# A minibinder on the helix and loops of a secondary thiamine-phosphate synthase

The binder covers a patch of the target, a secondary thiamine-phosphate synthase enzyme, formed by one face of a helix and two nearby loops. The binder itself has 64 residues and three helices.

Target sequence: MITNSQNIYQQAIRLGTSGKTLQNITSAVQNAVQKSGIQTGMCTLFLRHSSASLIIQENADPDVLKDLERFFAKLVPENGRDYIHADEGPDDMPAHIRTVLTSTSENIPIAQGRLVLGTWQGIYVWEHRDRGRTREVVVHIAGN

Starting binder: SKRFEYRKAYAEELAAKGKNGKEFKEVLRNQLPGFDVDKYLPDKNASKKEVLDGFIEAIRKGIV

Predicted structure:
Amino acid sequence: MITNSQNIYQQAIRLGTSGKTLQNITSAVQNAVQKSGIQTGMCTLFLRHSSASLIIQENADPDVLKDLERFFAKLVPENGRDYIHADEGPDDMPAHIRTVLTSTSENIPIAQGRLVLGTWQGIYVWEHRDRGRTREVVVHIAGN
Amino acid sequence: SKRFEYRKAYAEELAAKGKNGKEFKEVLRNQLPGFDVDKYLPDKNASKKEVLDGFIEAIRKGIV
């Protein structure tokens, strides 16, 4: 049995969001990978919220992100729907629905100390509420 | 093509975040970690313009 020294590095990223935006956090996550010293392994991201999403999407054309937001605004309208959960404003239950339709976690391999993303893939926190909030992403890195 | 133009514009946006070639390469390493900067772009003594031109050429050739 060849024993590999398995290291674990864990960090939280806290960010202030603006309403209905996708915020690129790729460099913050790569910085955490650099701090970890891990060269080969797995990066797990976990967004500690139920009204925002964590997605991987194209980073070069801003119109892709604009079209995604426009599409979801039509898909999940905020205008007085008949929801049982109604006490936290018109954007709250729609934000939960958007989160169910998307993701709050990502798994990204690490090779040679770098996230194994395609060149044009970015990591985004997607704020679904109308006003910005402080959002927290846990970065969990394991490997050697 | 429109794809080339969007990618070129993004490259220029990233270049604006660094003051010189070294800083621009570091921006690329952090923002685009899947791209092998050291393999395809000029070395540590290159100017920002030389690095940017190299990256744009990589985009044009479809390397990225």

The target's helix presents T26, S27, Q30 and N31. One of its loops carries N59, A60 and D61, followed by D63, and the other runs from R114 to W120. All structures and binding effects here are computed predictions, not experimental findings. Each design mutates the current lead, the best binder so far, and is compared with it.

## The acidic patch

Problem: What do Y6K, A9K and K49A do to the starting binder?

Solution: They are expected to enhance affinity, and this design becomes the current lead. In helix 1, Y6 only rests against target D61, whereas K6 adds salt bridges to target D61 and D63. That charge pairing probably outweighs the loss of contacts from binder Y10 to target W120 and binder F35 to target T119. Positions 9 and 49 make no lasting contact, though their share cannot be separated.

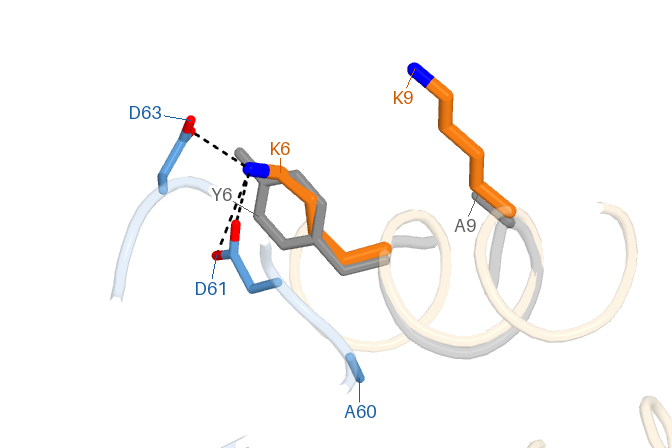
Y6K and A9K near target A60, D61 and D63, with old side chains gray, new ones orange and target residues blue. Only one of the repeated predictions is pictured each time, with dashes for its possible hydrogen bonds; the text follows the consensus of the predictions, so the two can differ.

Problem: How does the binder respond to K6L with F55W?

Solution: The pair is predicted to destabilize the complex greatly, leaving no reliable binding geometry. Leucine cannot form the salt bridges of K6, and tryptophan enlarges a helix 3 residue that only grazes target W120. Either could be responsible.

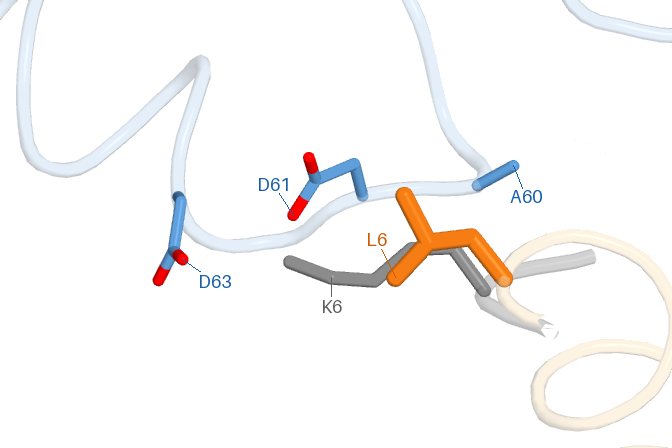
K6L beside target A60, D61 and D63.

Problem: What follows from K6N, L32N and G34L?

Solution: Affinity is expected to fall sharply. N6 hydrogen-bonds to target D61 but forms no salt bridges. In the binder's loop, N32 adds a hydrogen bond to target T119, and L34 reaches target V116. The binder shifts, gaining a salt bridge to target R114 but losing contact with target S27. The new polar contacts apparently cannot replace the old ones.

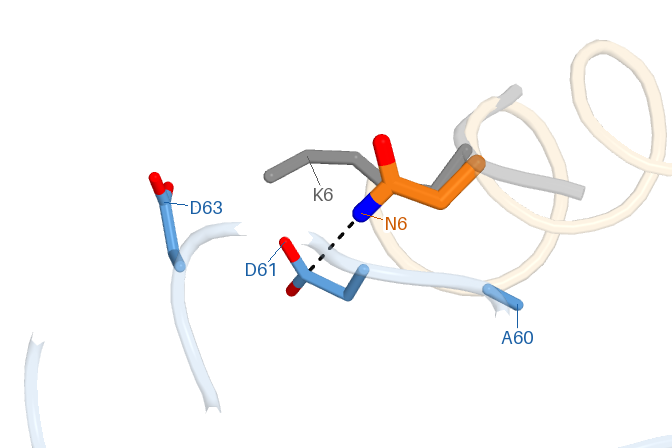
K6N beside target A60, D61 and D63.

## The tryptophan and its loop

Problem: What happens with three glutamates, R7E, Y10E and V64E?

Solution: A large destabilization is predicted, and the binder cannot be placed with confidence. In the current lead, R7 and V64 lie against target W120, and Y10 against target N59 and A60. Glutamates suit this packing poorly and may be repelled by the target's nearby aspartates.

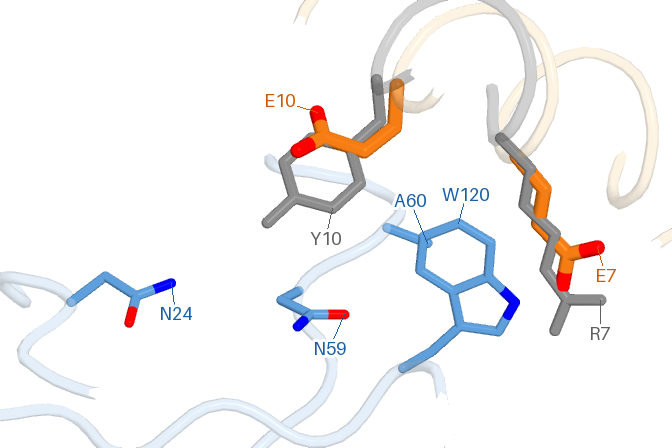
Y10E and R7E with target N24, N59, A60 and W120.

Problem: Where do K6T, L32T and G34Y take the design?

Solution: They are expected to reduce affinity. T6 still touches target D61, without salt bridges, and T32 keeps the contact with target T119. Y34 meets target L115 and V116, and binder Y10 gains contacts, but packing against target T26 and S27 diminishes. The missing positive charge is again a plausible cause.

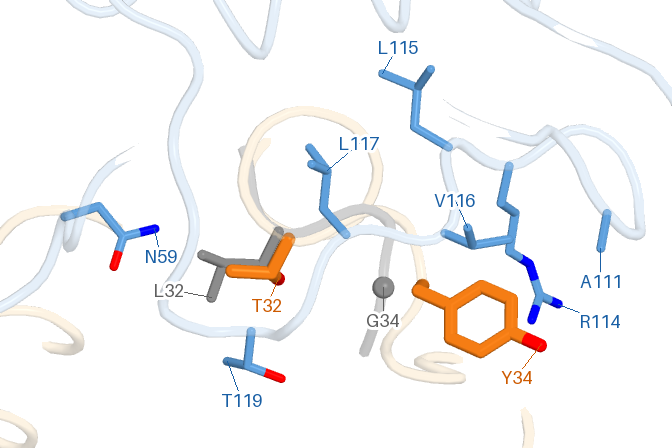
G34Y and L32T near target R114, L115, V116 and T119.

Problem: What is the effect of P33D, I59T and V64I?

Solution: The model predicts a much less stable complex, with no dependable pose. Binder P33 normally nestles among target T26, Q30 and L115, its backbone hydrogen-bonded to target R114. Aspartate brings charge and flexibility to that spot, while threonine shrinks binder I59 beside target W120. The conservative V64I cannot be judged separately.

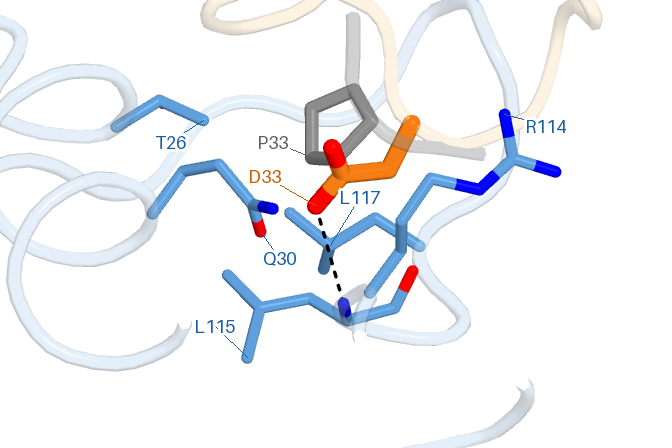
P33D among target T26, Q30, R114 and L115.

Problem: How does the combination R7Y, P33V and V64E fare?

Solution: It is expected to reduce affinity severely, and its placement is uncertain. Valine is nonpolar but lacks proline's backbone-restraining ring. The other mutations alter two partners of target W120, so the cause may lie at either site.

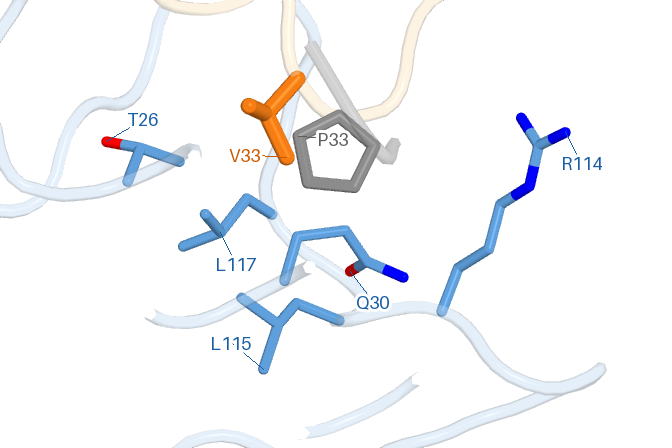
P33V among target T26, Q30, R114 and L115.

Problem: What comes of R7K together with I59A?

Solution: These mutations are predicted to destabilize the complex strongly. K7 still lies on target W120, but A59 hardly reaches it, and binder Q31 loses its hold on target S27. Leaving the large indole ring less covered is a likely cost.

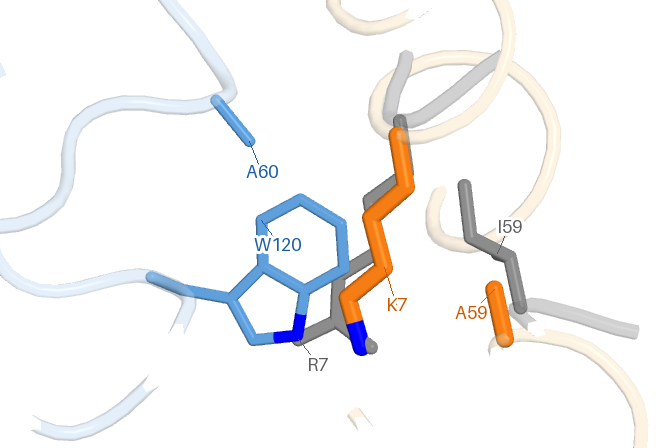
R7K and I59A near target A60 and W120.

Problem: What do P33L and F55D change?

Solution: Expected affinity drops steeply, and no trustworthy pose emerges. Leucine may be too bulky for the niche of binder P33. F55 has little target contact, so aspartate there might instead disturb the binder's own hydrophobic packing.

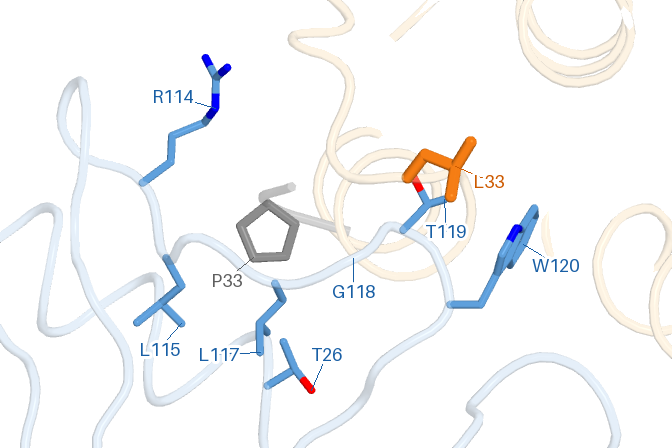
P33L, overlaid on the earlier pose, near target T26, R114, L115 and L117.

## The helix face and its surroundings

Problem: What results from N30L and A49E?

Solution: The design is predicted to stabilize the complex and becomes the current lead. In helix 2, N30 touches only target S27, while L30 spreads across target S27, Q30 and N31. Polar side chains also offer carbon surface to pack against, which may explain the gain even as binder Q31 lets go of target S27. E49 makes no persistent contact.

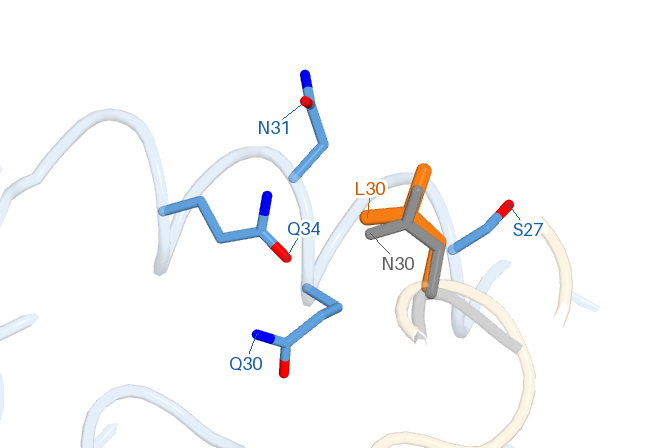
N30L against target S27, Q30, N31 and Q34.

Problem: How do Y10M, F35N and F55V affect the interface?

Solution: They are expected to reduce affinity considerably. M10 keeps the partners of Y10, target N59, A60 and W120, and N35 touches target T119. However, V55 falls short of target W120, and binder L32 and V64 slip off target T119. Removing three aromatic rings may loosen the binder's core too.

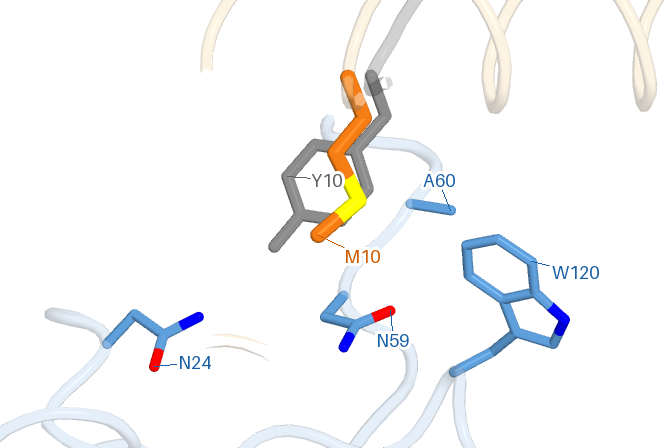
Y10M with target N24, N59, A60 and W120.

Problem: What about L30V paired with F55E?

Solution: Major destabilization is predicted, with the binding position unresolved. The shorter valine may cover less of the target helix than L30 does, and glutamate puts charge into the probably buried site of binder F55.

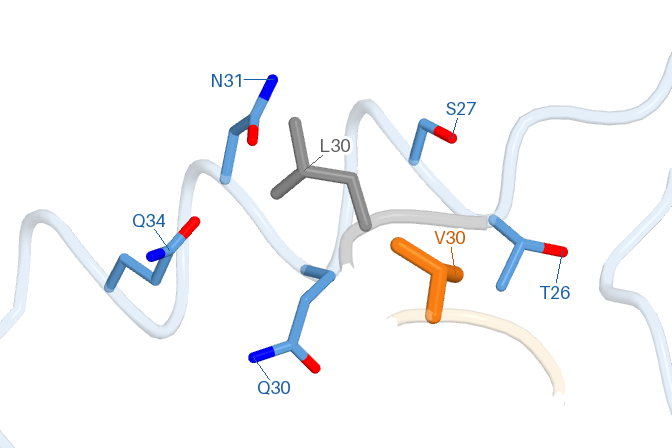
L30V by target S27, Q30 and N31.

Problem: What do L32G, D36E and I59F bring?

Solution: A large loss of affinity is expected, and the model settles on no convincing arrangement. Glycine removes the side chain resting on target T119, glutamate lengthens the one touching target R114, and phenylalanine may crowd target W120.

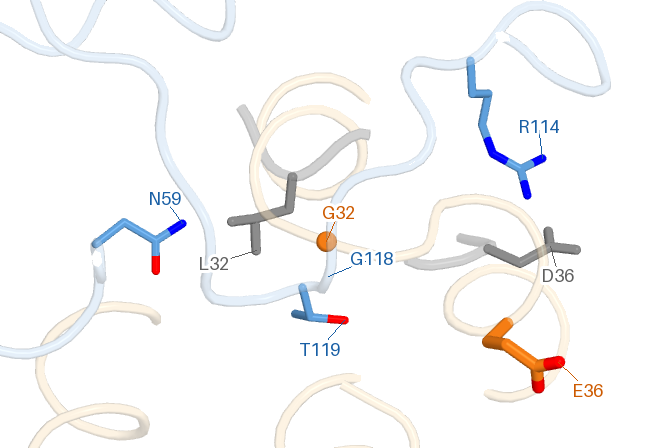
L32G and D36E, overlaid on the earlier pose, near target R114, G118 and T119.

Problem: How does the binder take K17M, Q31H and A58L?

Solution: This set is expected to enhance affinity and is carried forward as the current lead. Binder Q31 hydrogen-bonds to target N24, whereas H31 leans on target S27. Binder F55 also settles against target W120. M17 and L58 have no steady target contact but might firm up the fold, so no single mutation can be credited.

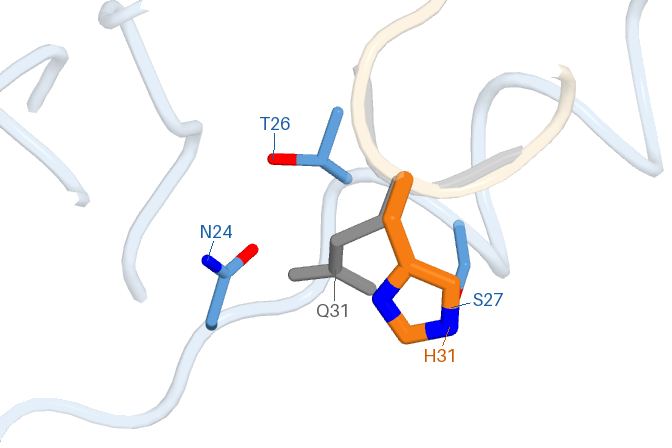
Q31H near target N24, T26 and S27.

Problem: What is the outcome of F4Y, A16K and L30N?

Solution: Together they are predicted to destabilize the complex. N30 only brushes the target helix that L30 packs against, while positions 4 and 16 remain off the interface. This supports, without isolating, the value of leucine here.

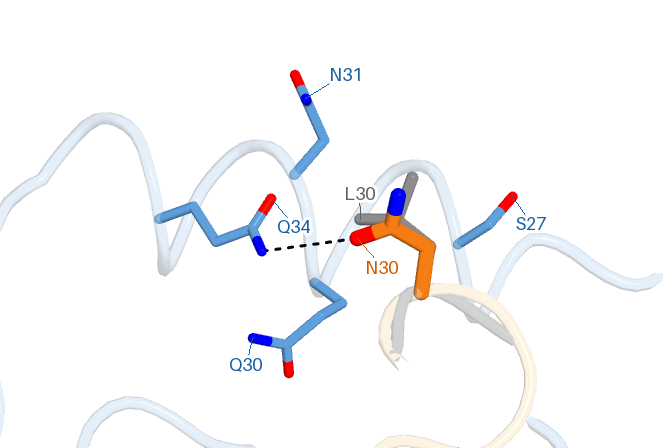
L30N against target S27, Q30, N31 and Q34.

## Back around the tryptophan

Problem: What happens under R7S, P33K and I59Q?

Solution: Predicted affinity is far lower, and the binder has no well-defined position. Two partners of target W120 become shorter or more polar, and a flexible, charged lysine replaces the proline near target R114. Any of these could contribute.

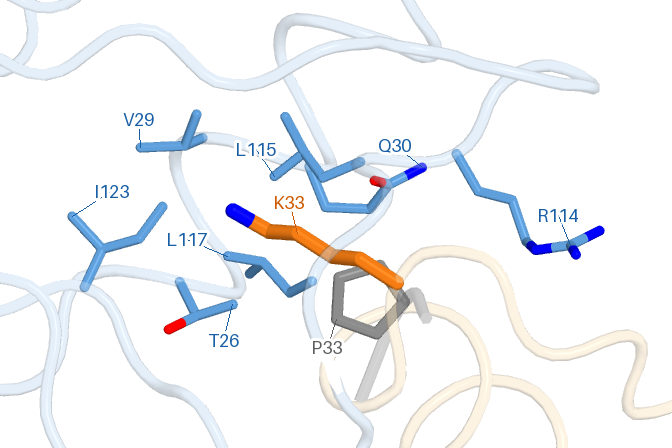
P33K, overlaid on the earlier pose, among target T26, Q30, R114 and L115.

Problem: And R7Q combined with I59A?

Solution: This pairing is expected to reduce affinity. Q7 preserves contact with target W120, while A59 again scarcely meets it. Both designs containing I59A suggest that alanine is too small, though each also replaces R7.

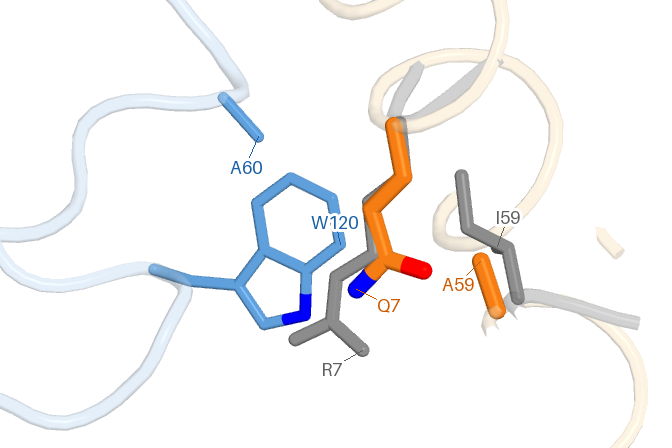
R7Q and I59A near target A60 and W120.

## The whole interface

The best design is the one that adds K17M, Q31H and A58L to the retained Y6K, A9K, N30L and K49E. It is predicted to bind far better than the starting binder, with a confidently modelled interface.

Final binder: SKRFEKRKKYAEELAAMGKNGKEFKEVLRLHLPGFDVDKYLPDKNASKEEVLDGFIELIRKGIV

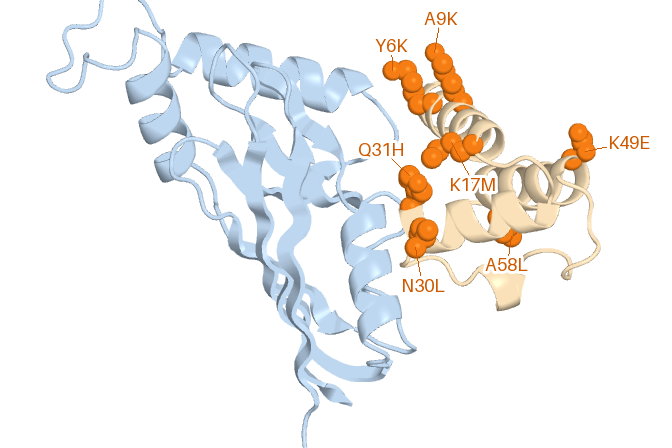
The final complex, with the target pale blue, the binder pale orange and side chains that differ from the start as orange spheres.

The predictions favor a positive side chain at binder position 6, facing target D61 and D63, and a leucine at position 30, with H31 beside it, on the target helix. They favor surrounding target W120 with the long R7, aromatic Y10 and F55, and aliphatic I59 and V64. In the binder's loop, they favor keeping L32 on target T119 and the rigid P33 against target T26, Q30 and L115.

They disfavor neutralizing position 6, replacing the proline, and putting small or acidic residues around target W120. Because every design combines mutations, these preferences are inferred from patterns across designs.